Side-chain replacements in a minibinder for a cupin domain

A tryptophan in a helix is the most distinctive residue of this site on a cupin domain from Pseudonocardiaceae. Nearby strands and loops complete the surface facing a 93-residue minibinder. Every structure and binding outcome here is computed rather than measured.

Target: MSSVMQKAAFDDAAEDRHGGVAKRSVSLDGVTATRVRYDPGARWSIDMAPDAGSPTCPLPHVAVMVEGTLRVRMDDGSEQDFHAGEVMMLPGGHDAWPVGDQPAAFVELSRGTDYYH

Starting binder: SVYMQYYMMIKEALNNHGLNDPETQALMKRLENIIKEMDRLEIQSFKEEILLMRLLAQVRKGIEAGESDEQIRQKLRDGIDELQKAFEEYKNQ

The two are predicted to dock like this:
């Protein structure tokens, strides 16, 4: 990790979009931050699942909610709402959508391959 | 990276199933190399992520369905080929 302060803004990053789900990513010396934003009416099982070939997201998440409220339904049927300002930890096997007429967004941080060894 | 997370999930599924012959190892090394290059270029694309999700799903489905080792290897090979093609197209734009 660098000994120099670094910053980046998601609004300066290119938007990548799949249906009603968009992401922007920034990279800072071995760390990638990604903001994932669901438009109102978007839903993982509608927008992502057909192309992913999976009815639910297999990827576990540790993320900070930064906008709106995200409703998450786990494969076992349990549901929980995550509000802006909360940290969420999700196992793989979930569906997700914004509550109400507002978008929902969260930020994840990830490192390179050394994080998983 | 998110791409490497999918690699690790695929590797875990294959290891838990006991599929670790030399051909499978070579396929997994090929996949790892593609993902490392994607990470080096800082690719930020739903397309490649979705292809990795599909590959993981196909491997898990094959294992759950009791498919033969060669059938599962073929799913792995096909998914890696598709990812490689998409990544080459990305690099040429």
């Amino acid at each position: 990790m660098s000994s120099v302060m670094q910053k980046a803004a998601f609004d300066d990053a290119a938007e990548d979009r799949h249906g009603g789900v968009a992401k922007r990513s920034v990279s800072l010396d071995g760390v990638t931050a990604t903001r994932v934003r669901y438009d109102p009416g978007a839903r993982w099982s509608i927008d992502m699942a057909p192309d992913a070939g999976s009815p639910t997201c297999p990827l576990p998440h540790v993320a900070v909610m930064v906008e709106g409220t995200l409703r998450v339904r786990m494969d076992d049927g349990s549901e929980q709402d995550f509000h802006a300002g909360e940290v969420m930890m999700l196992p793989g096997g979930h569906d997700a959508w914004p509550v109400g007429d507002q978008p929902a967004a969260f930020v994840e941080l990830s490192r390179g391959t050394d994080y998983y060894h | 990276s998110v791409y490497m997370q999918y690699y690790m999930m695929i590797k875990e599924a294959l290891n838990n199933h006991g599929l670790n012959d030399p051909e499978t190892q070579a396929l997994m090394k090929r996949l790892e190399n593609i993902i490392k290059e994607m990470d080096r270029l800082e690719i930020q694309s739903f397309k490649e992520e979705i292809l990795l999700m599909r590959l993981l799903a196909q491997v898990r489905k094959g294992i759950e369905a009791g498919e033969s080792d060669e059938q599962i290897r073929q799913k792995l090979r096909d998914g890696i080929d598709e990812l490689q093609k998409a990544f080459e197209e990305y690099k040429n734009q």

Each variant is made from, and compared with, the best design so far, initially the starting binder. Replacements are always in the binder.

1. Problem: Binder I50, in helix 3, packs against target H18, M48 and D51. Following I50V, how is binding predicted to compare with the starting design? Solution: It is predicted to be worse, and the variant cannot be placed reliably. Valine is one carbon shorter and probably fills this spot less well, so I50 stays.

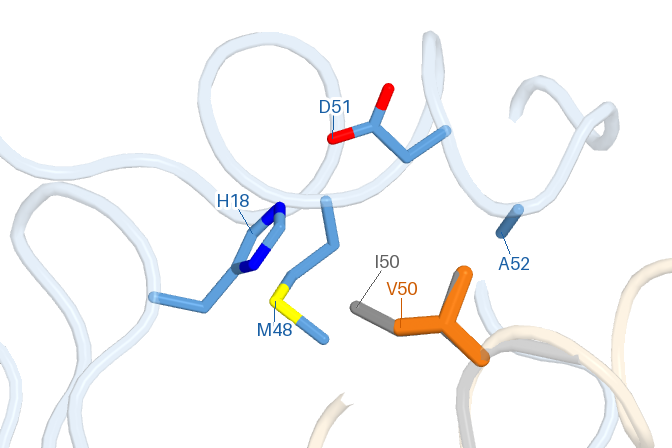
I50V laid onto the earlier pose near target H18, M48, D51 and A52, with the old side chain gray, the new one orange and target residues blue. In every panel, a dashed line is a polar contact in that particular model; the description keeps to bonds found in a majority of the models.

2. Problem: Binder M8, in helix 1, grazes target Y116, while E49, in helix 3, forms a salt bridge with target K23. Explain whether the M8W and E49A variant gains or loses predicted affinity. Solution: It loses predicted affinity, with an uncertain pose, and is dropped. Alanine cannot pair with lysine's charge, but the bulky tryptophan may also contribute.

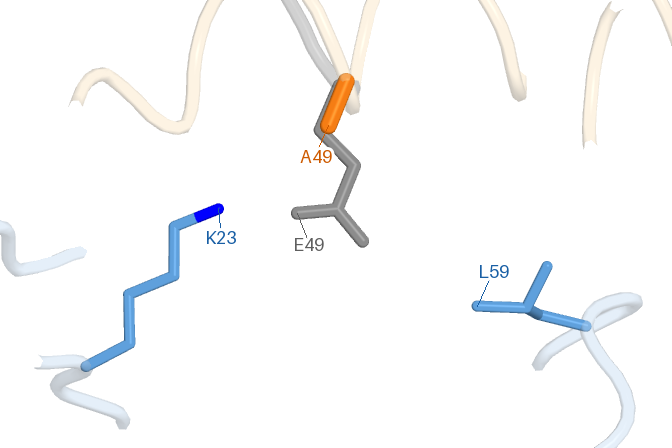
E49A laid onto the earlier pose, with target K23 and L59.

3. Problem: Binder Y6, in helix 1, rests on target L59, and I50 on target H18, M48 and D51. What do Y6F and I50F do to predicted affinity? Solution: They lower it, leaving no dependable pose, and neither is kept. A rigid ring may not fit where isoleucine does, though the loss of tyrosine's hydroxyl could matter too.

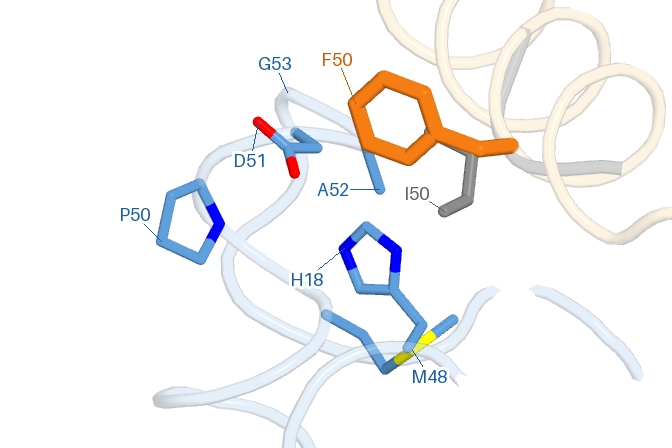
I50F laid onto the earlier pose, with target H18, M48, D51 and A52 among the residues drawn.

4. Problem: Binder Q44, in the loop before helix 3, packs on and hydrogen-bonds to target S25. Predicted gain, loss or no change from Q44H? Solution: A gain, making this the best design so far. Histidine still lies against target S25 but hydrogen-bonds to target S27 instead, while binder Q5 loses its contacts with target Y116. A compact polar ring seems to suit these small strand hydroxyls.

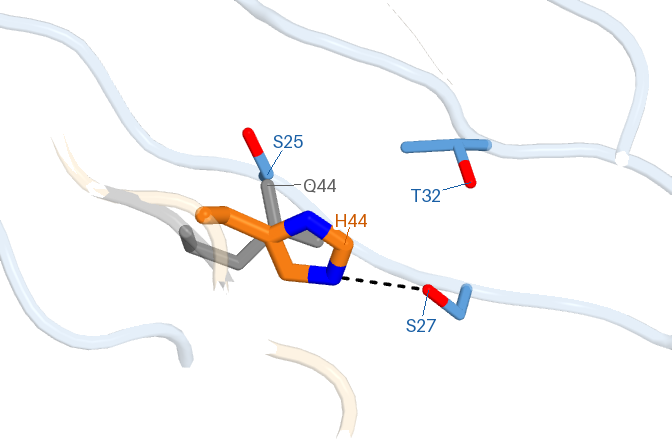
Q44H with target S25, S27 and T32.

5. Problem: Binder I50 sits against target H18, M48 and D51. Following I50Y, how is binding expected to compare with the best design so far? Solution: It is expected to be far worse, with no trustworthy pose, so isoleucine remains. Smaller and larger side chains have both lost ground here, suggesting a snug space that selects for shape.

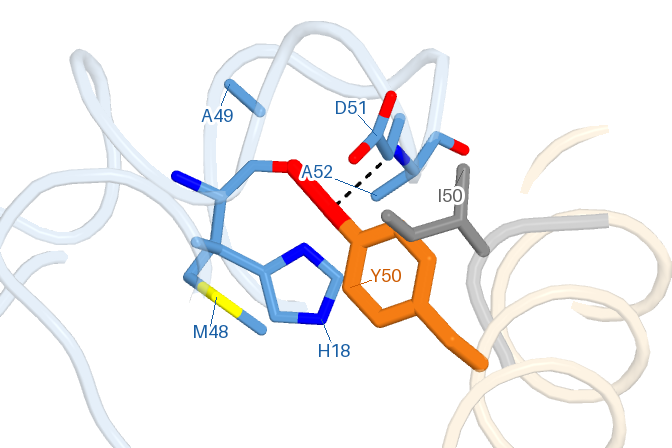
I50Y with target H18, M48, A49, D51 and A52.

6. Problem: Binder loop residue S45 brushes target D16 and K23, and M53, in helix 3, packs on target W44, A52 and P58. Explain whether S45E with M53D gains or loses predicted affinity. Solution: The modelled loss is large, the placement is uncertain, and the variant is discarded. Burying aspartate in a nonpolar patch is probably costly, although glutamate near target D16 could add repulsion.

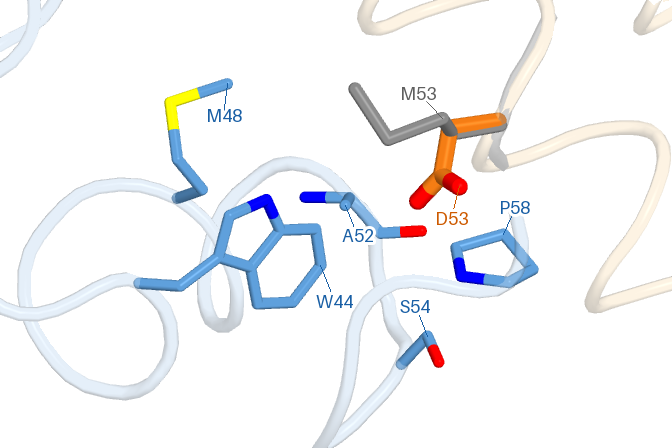
M53D laid onto the earlier pose, with target W44, M48, A52, S54 and P58.

7. Problem: Binder M4, in helix 1, starts out against target T113 and Y116, and H44 touches target S25 and hydrogen-bonds to S27. What do M4F and H44F do to computed affinity? Solution: They lower it sharply, no clear pose emerges, and both are rejected. Phenylalanine cannot make histidine's hydrogen bond, but its effect cannot be separated from the added bulk at position 4.

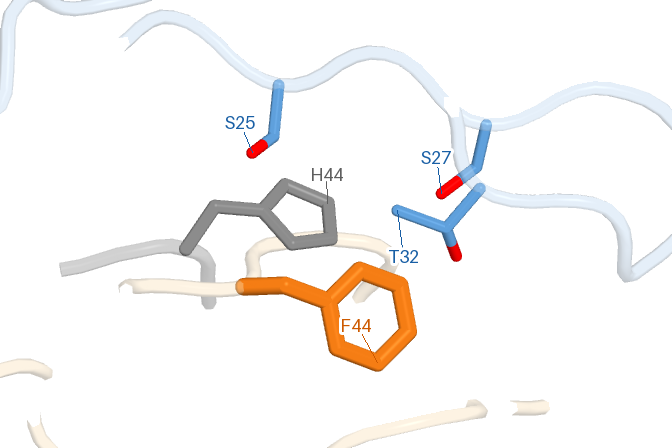
H44F with target S25, S27 and T32.

8. Problem: Binder S1 makes backbone hydrogen bonds with target S110 and R111. Binder F46, in helix 3, nestles among target D16, R17, H18, V21, A22, K23 and M48, with a backbone hydrogen bond to D16. Predicted gain, loss or no change from S1Q and F46V? Solution: A large loss, without a reliable pose, so neither is kept. Valine probably cannot cover the ring's broad footprint, though S1Q may share responsibility.

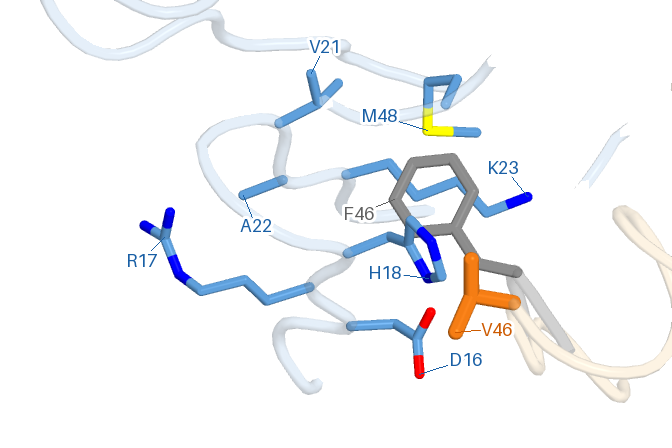
F46V laid onto the earlier pose, with target D16, R17, H18, V21, A22, K23 and M48.

9. Problem: Binder M4 initially packs on target T113 and Y116, and H44 meets target S25 and S27. Following M4F and H44K, how does predicted binding compare with the best design so far? Solution: It is far worse, the pose is doubtful, and the variant is set aside. Flexible, charged lysine may be a poor substitute for the polar ring, but M4F could account for both this result and that of variant 7.

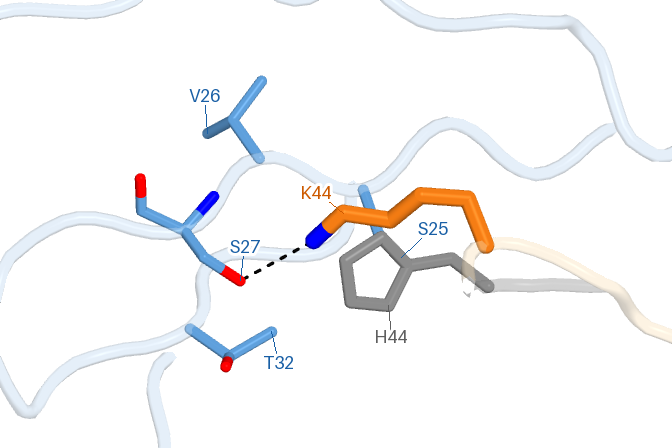
H44K with target S25, V26, S27 and T32.

10. Problem: In binder helix 3, F46 fills the pocket around target H18, V21 and K23, and L56 leans on target P58. Explain whether F46L with L56Q gains or loses predicted affinity. Solution: It loses a great deal, has no settled pose and is dropped. Leucine lacks a flat aromatic face and glutamine puts a polar group beside proline, so either could weaken the packing.

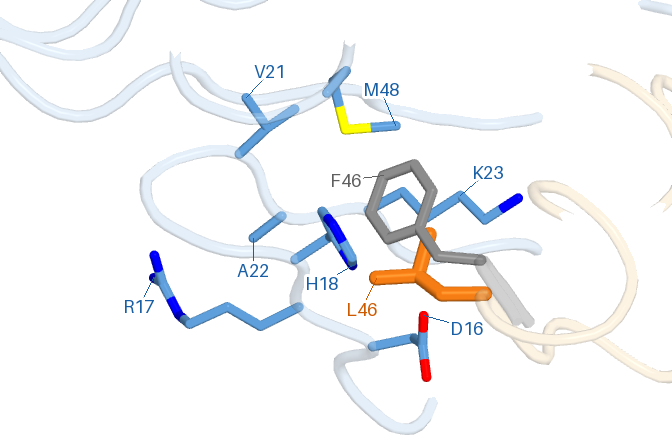
F46L laid onto the earlier pose, with target D16, R17, H18, V21, A22, K23 and M48.

11. Problem: Binder loop residue E42 only skims target S27. What does E42D do to predicted affinity? Solution: Nothing meaningful, so E42 stays. Aspartate hydrogen-bonds to target S27 and binder H44 gains contact with target T32, while binder M8 loses packing on target Y116. These shifts may cancel, or the new bond may be worth little in competition with water.

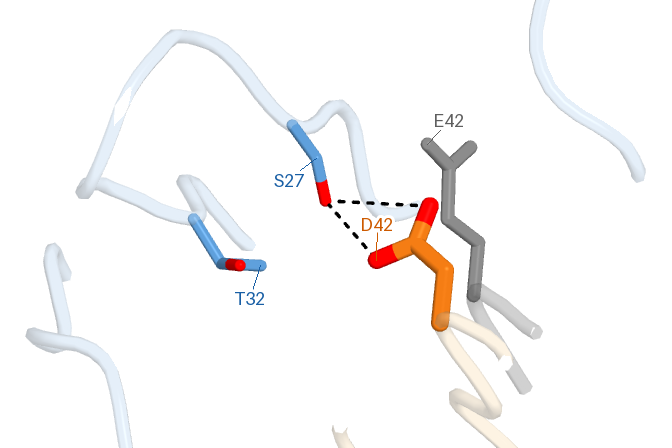
E42D with target S27 and T32.

12. Problem: Binder Y6 lies against target L59, and A57, in helix 3, lightly touches target A52 and G53. Predicted gain, loss or no change from Y6F and A57E? Solution: A large loss, with the binder's position unresolved, and neither is carried forward. Glutamate may be too big and too charged for this close approach. Y6F also appears in variant 3, however, and is never tested alone.

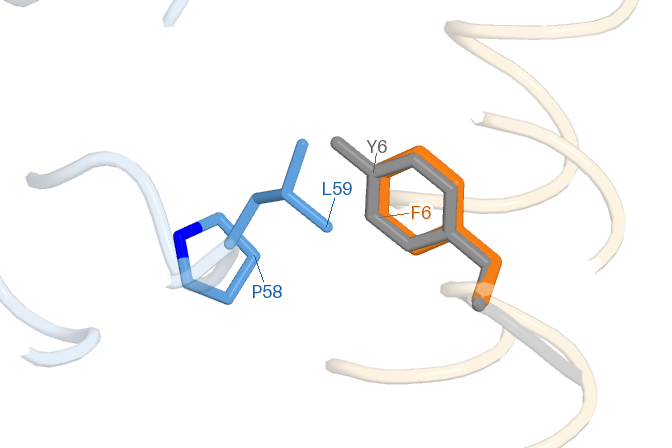
Y6F laid onto the earlier pose, with target P58 and L59.

13. Problem: Binder V2, in helix 1, packs on target L59, whereas E48, in helix 3, has no lasting target contact. Following V2T and E48F, how is binding predicted to compare with the best design so far? Solution: It is predicted to be better, and both are kept. Threonine only grazes target L59 and S110, phenylalanine makes no stable contact, and binder H44 now packs on target T32. That last contact also appears in variant 11 without benefit, so the contacts do not explain the gain.

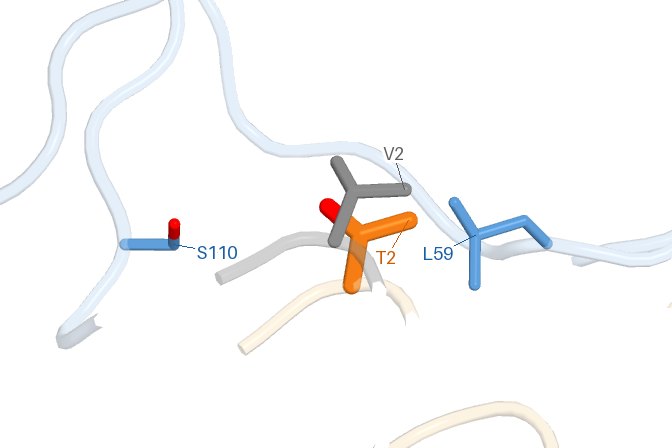
V2T with target L59 and S110.

14. Problem: Binder R40, in helix 2, makes no persistent contact with the target. Explain whether the R40K variant gains or loses predicted affinity. Solution: Neither; predicted affinity is conserved, and R40 stays. Lysine keeps the positive charge and likewise stays clear of the target, which probably explains the indifference.

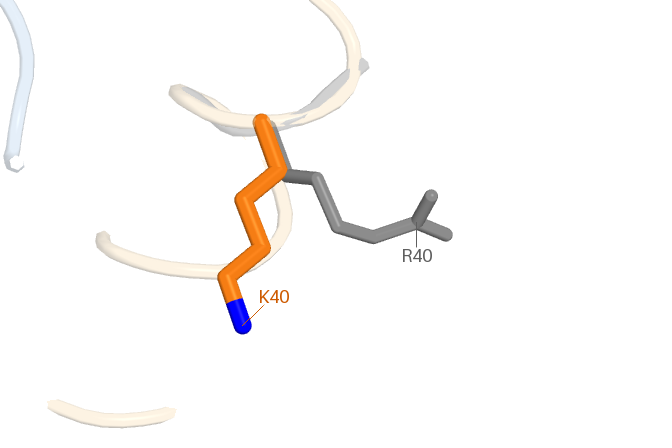
R40K, with no target residue near enough to draw.

15. Problem: Binder Q25, in helix 2, and A86, in helix 4, both lack regular target contacts. What do Q25R and A86L do to computed affinity? Solution: They raise it, and both join the best design so far. Neither new side chain engages the target, and binder F46 loses its contact with target A22, so the interface offers no explanation. Arginine and leucine might steady the binder's fold, but that is conjecture.

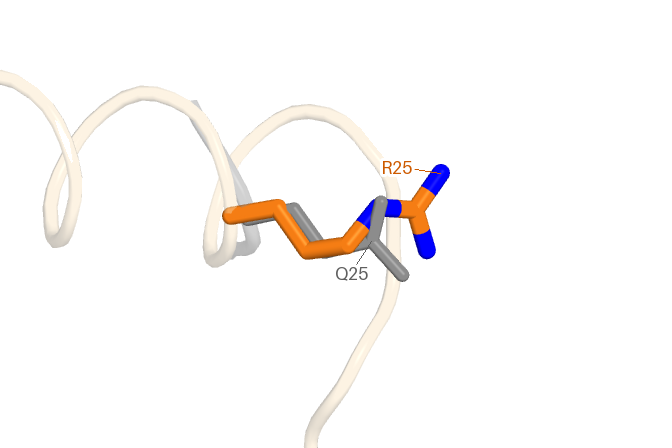
Q25R, with no target residue within drawing range.

16. Problem: Binder F46 packs among target D16, R17, H18, V21, K23 and M48, and M53 against target W44, A52 and P58. Predicted gain, loss or no change from F46Y and M53F? Solution: A large loss, with no credible pose, so both are rejected. The added hydroxyl may crowd a close-fitting pocket, or phenylalanine may be too rigid to follow methionine's fit beside the tryptophan.

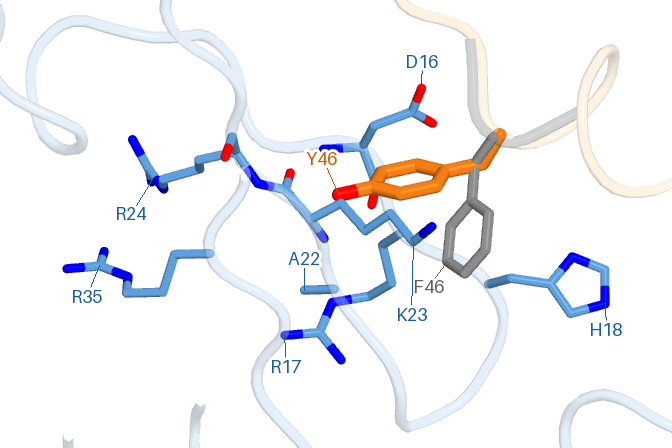
F46Y laid onto the earlier pose, with target D16, R17, H18 and K23 among the residues drawn.

The best design overall is variant 15, carrying V2T, Q25R, Q44H, E48F and A86L. It is predicted to bind far better than the starting binder, with a confidently modelled interface.

Final binder: STYMQYYMMIKEALNNHGLNDPETRALMKRLENIIKEMDRLEIHSFKFEILLMRLLAQVRKGIEAGESDEQIRQKLRDGIDELQKLFEEYKNQ

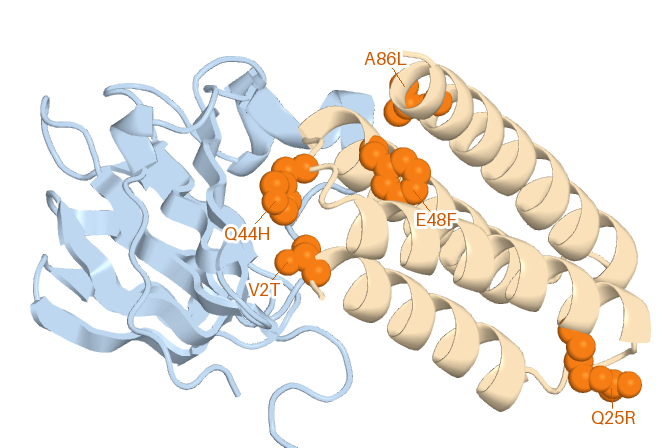
The final complex, with the target pale blue, the binder pale orange and side chains that differ from the start as orange spheres.

The predictions favor an interface centered on binder helix 3: phenylalanine at 46 against target H18, V21 and K23, isoleucine at 50 against target H18, M48 and D51, and flexible, nonpolar methionine at 53 beside target W44 and P58. Around these, binder E49 and R54 form salt bridges with target K23 and D51, K61 hydrogen-bonds to the backbone of target G53, and L56 and helix 1 residues Q5, Y6 and M9 cover target P58 and L59. At binder position 44, they favor histidine's polar ring beside target S25, S27 and T32.

The clearest thing the predictions disfavor is shrinking or enlarging binder I50. They also argue against replacing binder F46 or M53, removing the charge of E49, or introducing acids at 53 and 57, though these warnings rest on paired replacements whose separate effects are unknown.